Mutating a minibinder against a Bacillus DUF4935 protein

The target is a DUF4935 domain-containing protein from Bacillus, possibly just one domain of it.

Target sequence: MYFKKENEMKYIWDKPTAFILDTNIWLNFLNGSEQGVQTFRKMEELIAANKIILFAPEQVLLEWNRHYTSILQQKLTTTKETLDQAKSFIKYFYEPTDNSYHQSLEKIESQIHLNTNIQNPSLCKDIEHLIKNKVTPIKLTNPQLKTMVIEFGLQKKKPFGHKNSMGDAVIFFSMYEHFSNKFNNNNQCDYDQIYFVTNDVHDFSEGTDDEKRHILHHDLKELADEIDLNYSDDIHTTINLLKTKKTFNV

Starting minibinder: SLDAALAAVDPDTPAGKIARRFQRRRDGMNPEDWLHWLMRQLERLNGETGDPEAQSLLDEAIRAAAQ

Predicted structure:
């Protein structure tokens, strides 16, 4: 008698969450803030555990490649400015002919160059590896949806209205195209939830104040509802909620 | 019952639109998957608005999933 398998036949709603990160979220990880690093590492854990599946519109990948080198150059400039300030501070306490002065400067300069070459390349390589190798790319291909992008632009509907709005529209309609067909051949949905995360509240949110910045703009809301898209302006809170999210226990 | 609660919802409300999408999908979906979908949509709506109708439907969906 083998009725012990009854508990193993119980349906479990442990499906992954689909995640689409806007370009600014990816680029902000490069800043290396403590919160940003923690969120990035938590995201890596969730991906490895099959709790998150990352999707990236080709427009996000294009914008990443365009800005990646500039962000790294800005970090190097800031590091050099920090070194110059440290040198000025050391001169305040030491005479330039003092051997301790030259030894202190040499140690600081060496440590800054070492940290820049080691820490930036390591974190940046991990982020680059994730966006290039661990995301499912998606693209806008449907001619009728491309026409809708043009119509939104002509009508000045969000995300249009600020500079560089075409990229944001391509990102949104790439998601809309991909997730419009989220049910498989058996009408099963493969995702628990679908999240779009961006810091660009000007282009995507109902407003920029605290009450409205987390609300998707009404121009986009009906399309988002058709694909069951959740909107977030805060990657950190969203990832923390997923780490602690309860399943429906029945 | 969940069927009675779904039928009673005003179809012109956000909760009513979710209910009608659910009803159209149930014949073609795995039963656990359409209940899961419904529960997630209602949870999202309730979190956005605190709608008592969404909460009532969510409670019925949870009860149906327990059976």
């Amino acid at each position: 008698m083998y009725f012990k398998k009854e508990n193993e036949m119980k349906y479990i709603w442990d499906k992954p969450t689909a995640f689409i990160l806007d370009t600014n979220i990816w680029l902000n990880f490069l800043n290396g803030s403590e919160q940003g690093v923690q969120t990035f590492r938590k995201m890596e854990e969730l991906i490895a555990a099959n709790k998150i599946i990352l999707f990236a519109p080709e427009q996000v990948l294009l914008e990443w490649n365009r800005h990646y080198t500039s962000i790294l150059q800005q970090k190097l400039t800031t590091t050099k400015e920090t070194l110059d300030q440290a040198k000025s501070f050391i001169k305040y306490f030491y005479e330039p002919t003092d051997n301790s002065y030259h030894q202190s400067l040499e140690k600081i300069e060496s440590q800054i160059h070492l940290n820049t070459n080691i820490q930036n390349p390591s974190l940046c390589k991990d982020i680059e590896h994730l966006i290039k190798n661990k995301v499912t790319p998606i693209k806008l291909t449907n001619p009728q949806l491309k026409t809708m992008v043009i119509e939104f632009g002509l009508q000045k509907k969000k995300p249009f209205g600020h500079k560089n709005s075409m990229g944001d529209a391509v990102i949104f309609f790439s998601m809309y195209e991909h997730f419009s067909n989220k049910f498989n051949n058996n009408n099963q949905c493969d995702y628990d939830q679908i999240y779009f995360v961006t810091n660009d509240v000007h282009d995507f949110s109902e407003g920029t104040d605290d009450e409205k910045r987390h609300i998707l703009h009404h121009d986009l809301k009906e399309l988002a509802d058709e694909i069951d898209l959740n909107y977030s302006d805060d990657i950190h809170t969203t990832i923390n909620l997923l780490k602690t999210k309860k399943t429906f226990n029945v | 019952s969940l069927d009675a609660a779904l039928a009673a919802v005003d179809p012109d409300t956000p909760a009513g639109k979710i209910a009608r999408r659910f009803q159209r999908r149930r014949d073609g979906m795995n039963p656990e998957d359409w209940l899961h979908w419904l529960m997630r949509q209602l949870e999202r709506l309730n979190g956005e608005t605190g709608d008592p109708e969404a909460q009532s439907l969510l409670d019925e969906a949870i009860r149906a999933a327990a059976q």

All structures and binding effects here are computed, so however believable they look, they are predictions and not measurements.

What does R25K+E32I, in binder helices 2 and 3, do to the starting design? Prediction: affinity falls. Neither design is placed reliably on the target, so contacts cannot explain the difference. The start remains the parent.

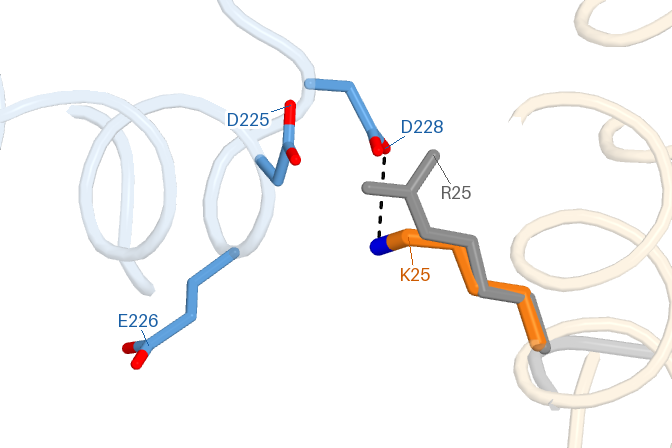
R25K near target D225, E226 and D228, with the old side chain gray, the new one orange and target residues blue. Dashes in these pictures mark polar contacts in a single prediction; the text follows the consensus of the predictions, so the two can differ.

How does A65V in helix 4 fare? Prediction: it impairs binding. Valine is bulkier and less suited to helices than alanine, but with both placements uncertain, the cause is unclear.

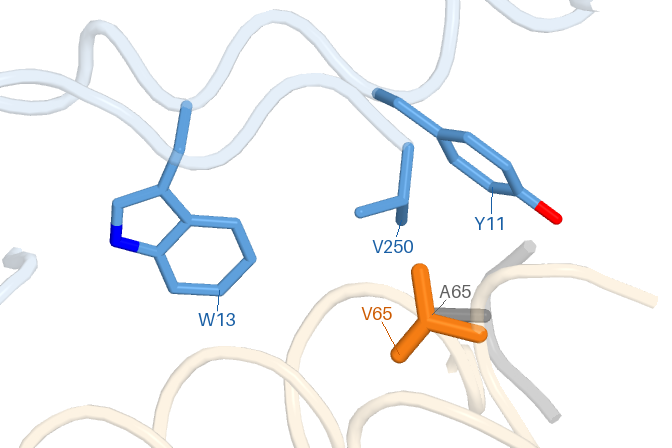
A65V with target Y11, W13 and V250.

What about G47R in helix 3? Prediction: affinity rises. The binder now settles into a defined position, with R47 hydrogen bonding to N230 on a target strand. Arginine probably supplies reach that glycine lacks, and may also steady the helix. This variant becomes the parent.

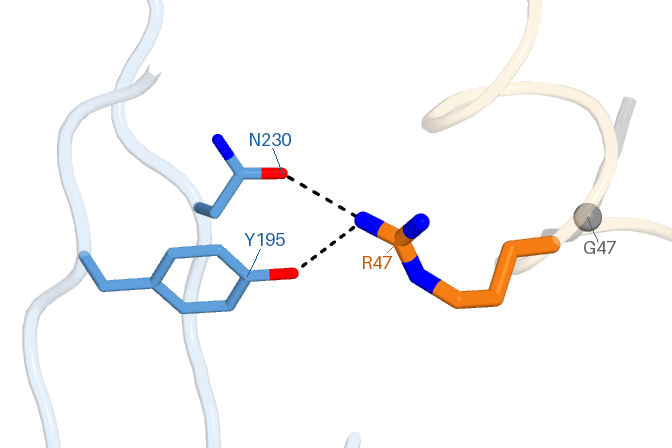
G47R with target Y195 and N230.

What comes of R21I+H36E, in helices 2 and 3? Prediction: affinity falls sharply, and the docking becomes uncertain. In the parent, R21 forms a salt bridge with target D228 and a hydrogen bond to the D225 backbone. H36 rests against target Y11, W13 and F248 and hydrogen bonds to D192. Isoleucine cannot make those polar bonds, and glutamate would bring negative charge toward an aspartate. Either could be responsible.

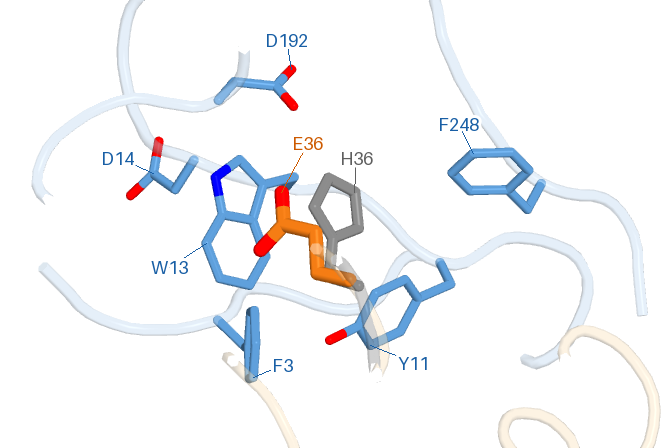
H36E with target Y11, W13, D192 and F248.

How does W34N+R40E in helix 3 compare? Prediction: it severely impairs binding, leaving no dependable placement. The parent's W34 leans on target F183, while R40 pairs with target D192 and lies along Q193 and F248. Losing an aromatic surface and reversing a paired charge are both plausible causes.

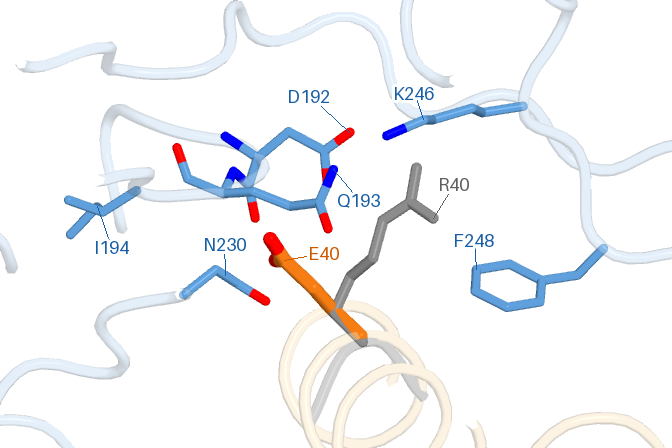
R40E with target D192, Q193 and F248.

What happens with D33L, also in helix 3? Prediction: affinity drops steeply, and the model cannot place the binder with confidence. D33 sits against target W13 and forms a salt bridge with target K15. Leucine might suit the ring but cannot pair with lysine, which suggests that polarity matters here.

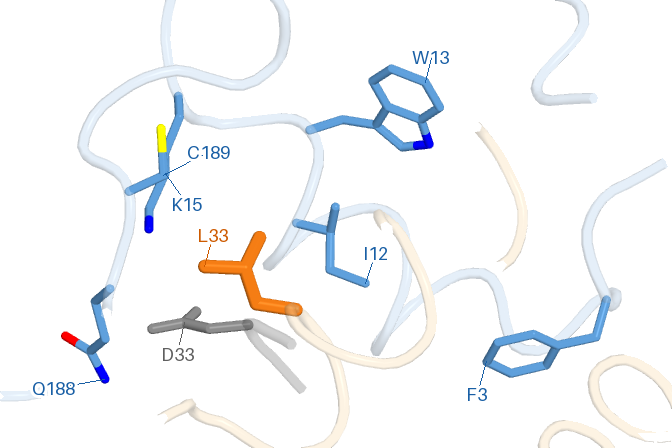
D33L with target W13, K15, Q188 and C189.

What is the effect of D27P+I62E, in helices 2 and 4? Prediction: binding improves. D27 only grazes target N187, and P27 makes no lasting contact. Position 62 trades isoleucine's contact with target V250 for a glutamate that brushes K246. The binder shifts, M39 leaving target Y11 and R44 losing its bond to the target L229 backbone. Glutamate may suit the nearby lysine, but these contacts hardly explain the gain. Both mutations enter the parent.

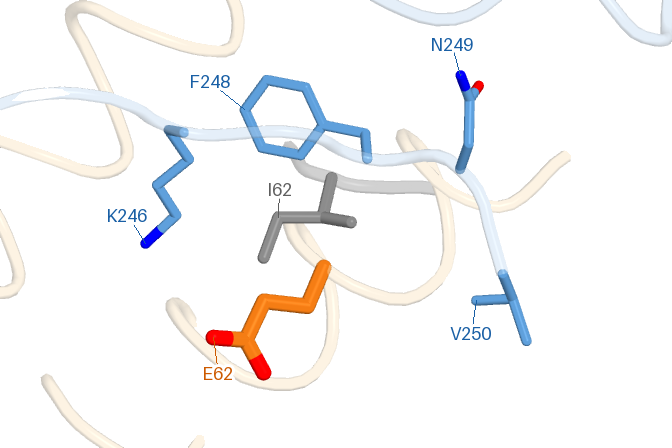
I62E with target K246, F248 and V250.

How does A65L in helix 4 turn out? Prediction: affinity falls a long way, and the binding position is no longer clear. A65 makes only glancing contact with target K10. Valine also fared worse here, so a small residue may fit best, though that faint contact does not show why.

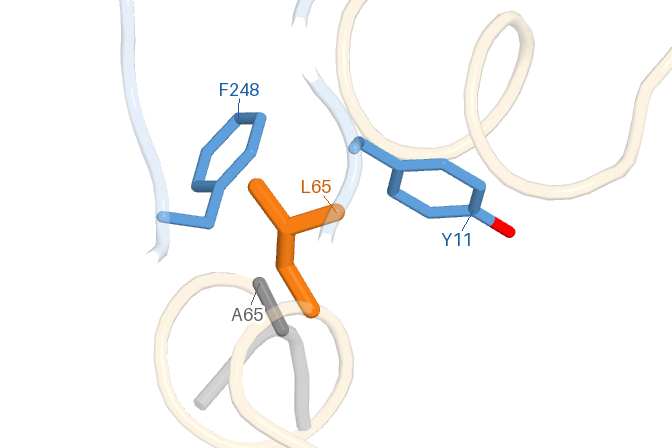
A65L with target Y11 and F248.

What does the reversion R47G do? Prediction: it greatly impairs binding. The hydrogen bond to target N230 disappears and the binder moves. R25 replaces R21 in bonding to the target D225 backbone, and Q41 leaves target D228. Together with G47R, this supports arginine over glycine in two different parents, so R47 stays.

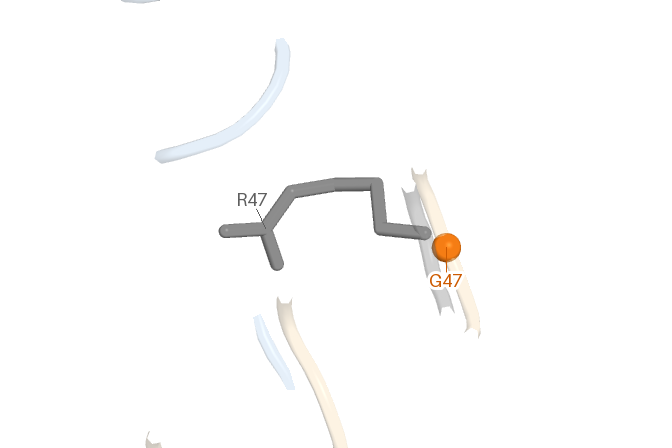
R47G, with no target residue close enough to draw.

What about E43R+E48D in helix 3? Prediction: affinity is much lower, with no trustworthy docking. E43 skims target K246, and E48 forms a salt bridge with target K221. Arginine could repel the first lysine, while the shorter aspartate could fall short of the second. Their effects cannot be separated.

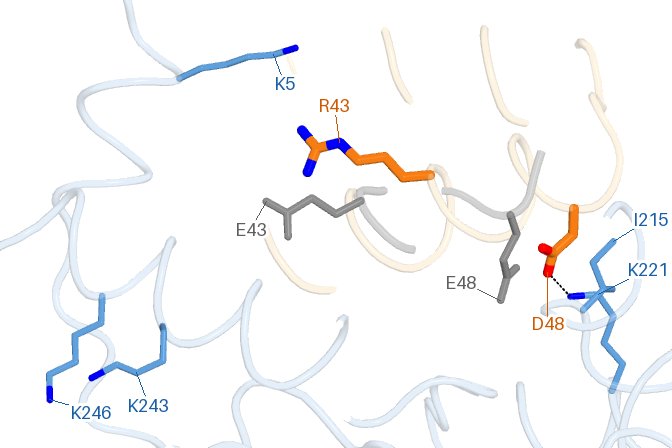
E43R+E48D with target K221, K243 and K246.

How does W37N in helix 3 fare? Prediction: binding is strongly impaired, and the placement becomes unreliable. W37 both lies against target D228 and hydrogen bonds to it. Asparagine can also donate a hydrogen bond, but it probably lacks the reach and broad surface this position needs.

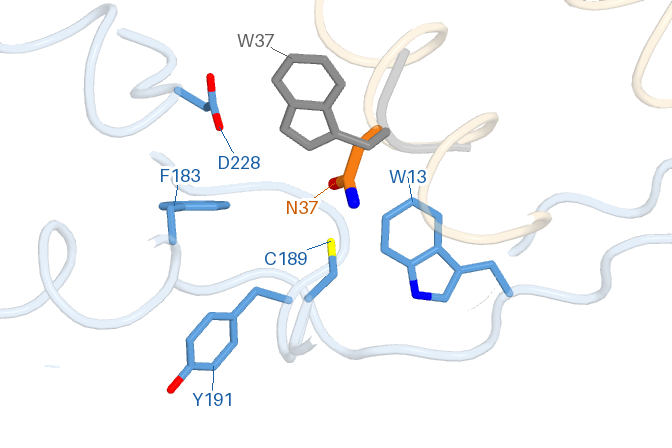
W37N with target F183, C189 and D228.

What follows from L35A+E48D in helix 3? Prediction: affinity falls heavily, and no clear binding arrangement remains. L35 has no persistent target contact, so it may support the binder's own fold. E48D again shortens the partner of target K221. Its presence in another large loss makes it a suspect, but it is never tested alone.

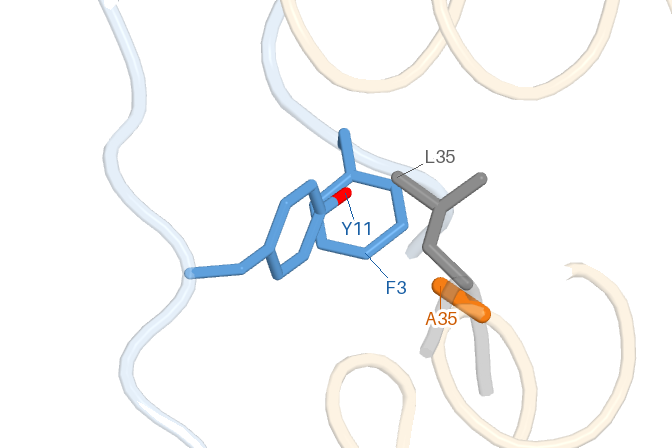
L35A with target F3 and Y11.

What does W37F+Q41N in helix 3 do? Prediction: affinity rises substantially. F37 gives up tryptophan's hydrogen bond to target D228 but nestles against F183, C189 and D228. N41 hydrogen bonds to that aspartate, which Q41 merely rested against. As the binder shifts, R21 gains a salt bridge with target D225, R44 moves away from the like charge of target K221, and R25 approaches that of target K182.

The pair seems to divide the work, with a ring for packing and an amide for hydrogen bonding. That would fit the loss with W37N, although neither mutation can take the credit alone. This variant is the new parent.

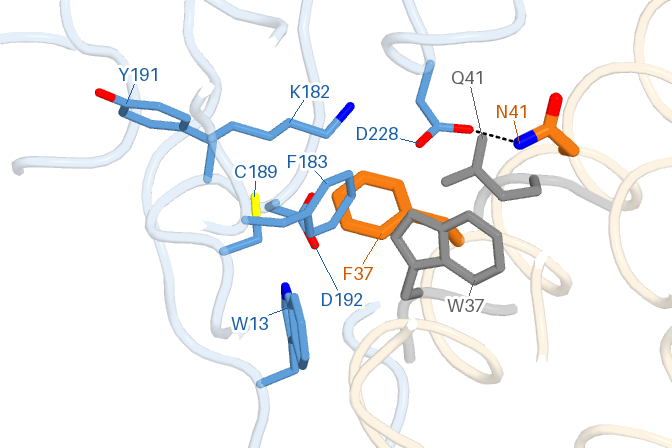
W37F+Q41N with target F183, C189 and D228.

How does P31T+E32P, early in helix 3, compare? Prediction: affinity is essentially unchanged. Neither residue at 31 holds a target contact. E32 lightly touches target W13 and V250, whereas P32 sits against Y11. Binder D33 gains a hydrogen bond to target Y11 and M39 meets target W13, without a net benefit. The parent is kept.

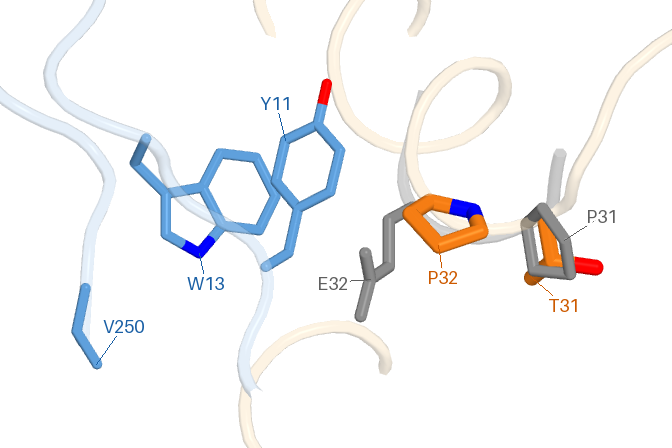
P31T+E32P with target Y11, W13 and V250.

What comes of I18A+N46L, in helices 2 and 3? Prediction: binding is badly impaired, and the model is unsure where the binder sits. Neither original residue consistently touches the target, so interface contacts do not explain this. A disturbed binder fold is one possibility.

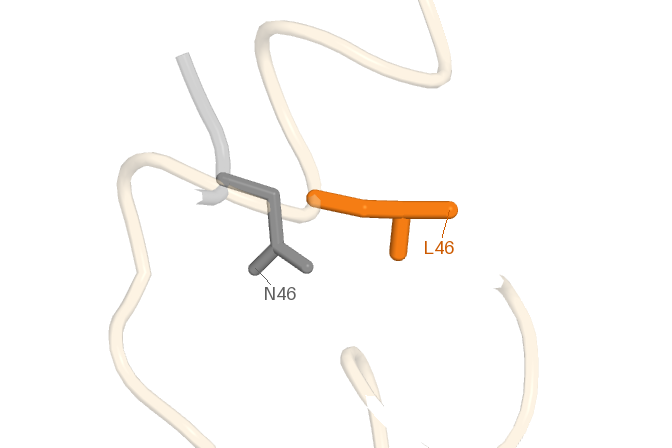
N46L, with no target residue near enough to show.

And E32P on its own? Prediction: affinity falls. P32 contacts target Y2, Y11 and V250, and G28 gains a backbone hydrogen bond to target N187. However, R21 swaps its salt bridge with target D225 for a backbone bond, while D33 and H36 lose hydrogen bonds to the target backbone at C189 and D192. These losses may outweigh the new packing. Since P31T+E32P was neutral, T31 appears to offset the cost, perhaps by avoiding consecutive prolines.

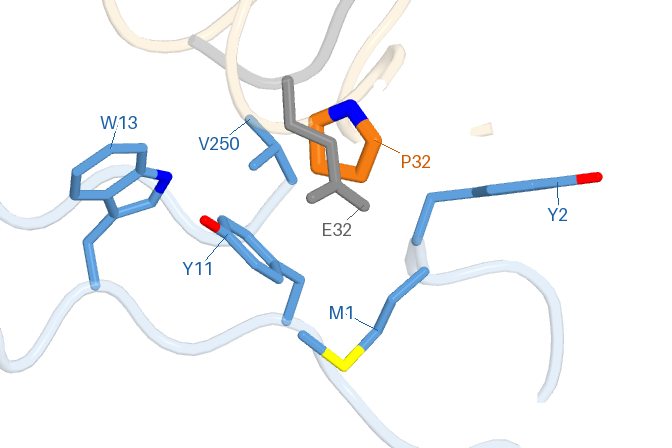
E32P with target Y2, Y11 and V250.

What happens with N46L+D51S, in helix 3 and the following loop? Prediction: affinity declines sharply, and the docking is again doubtful. Neither N46 nor D51 has a stable target contact to explain it. Both variants containing N46L fare poorly, but each carries another mutation, so its role is unresolved.

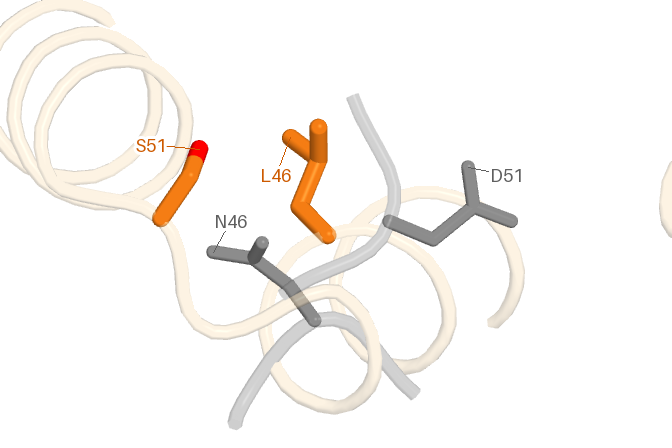
N46L+D51S, with no target residue close enough to appear.

The best design overall carries D27P+W37F+Q41N+G47R+I62E. Its predicted affinity is far above the start's, and its interface is modelled with confidence.

Final minibinder: SLDAALAAVDPDTPAGKIARRFQRRRPGMNPEDWLHFLMRNLERLNRETGDPEAQSLLDEAERAAAQ

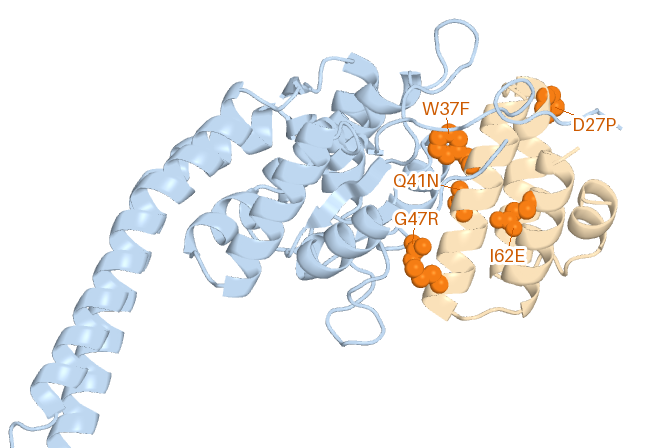
The final complex, with the target pale blue, the binder pale orange and side chains that differ from the start as orange spheres.

The predictions favor a binder whose helix 3 carries most of the interface, combining ring packing with polar bonds to the target's aspartates. An aromatic residue at binder 37, here phenylalanine, covers target F183 and C189, and a short amide at 41 bonds to target D228. Binder D33 bonds to the target C189 backbone, and H36 engages target W13 and D192.

Arginines suit the acidic sites: binder R21, R25 and R40 pair with target D225, D228 and D192, respectively. Arginine is also favored over glycine at 47, although in the final model it lies against target L241 while binder R44 bonds to N230. Binder M39, R40, E43 and L58 gather around target F248, and E62 pairs with target K246.

The single mutations argue against leucine at binder 33, asparagine at 37, glycine at 47, valine or leucine at 65, and proline at 32 beside P31. The paired ones suggest, less firmly, keeping the charges at 21, 40 and 43, histidine at 36, glutamate's length at 48 and asparagine at 46. Positions away from the target also deserve care, since changing them can bring large predicted losses.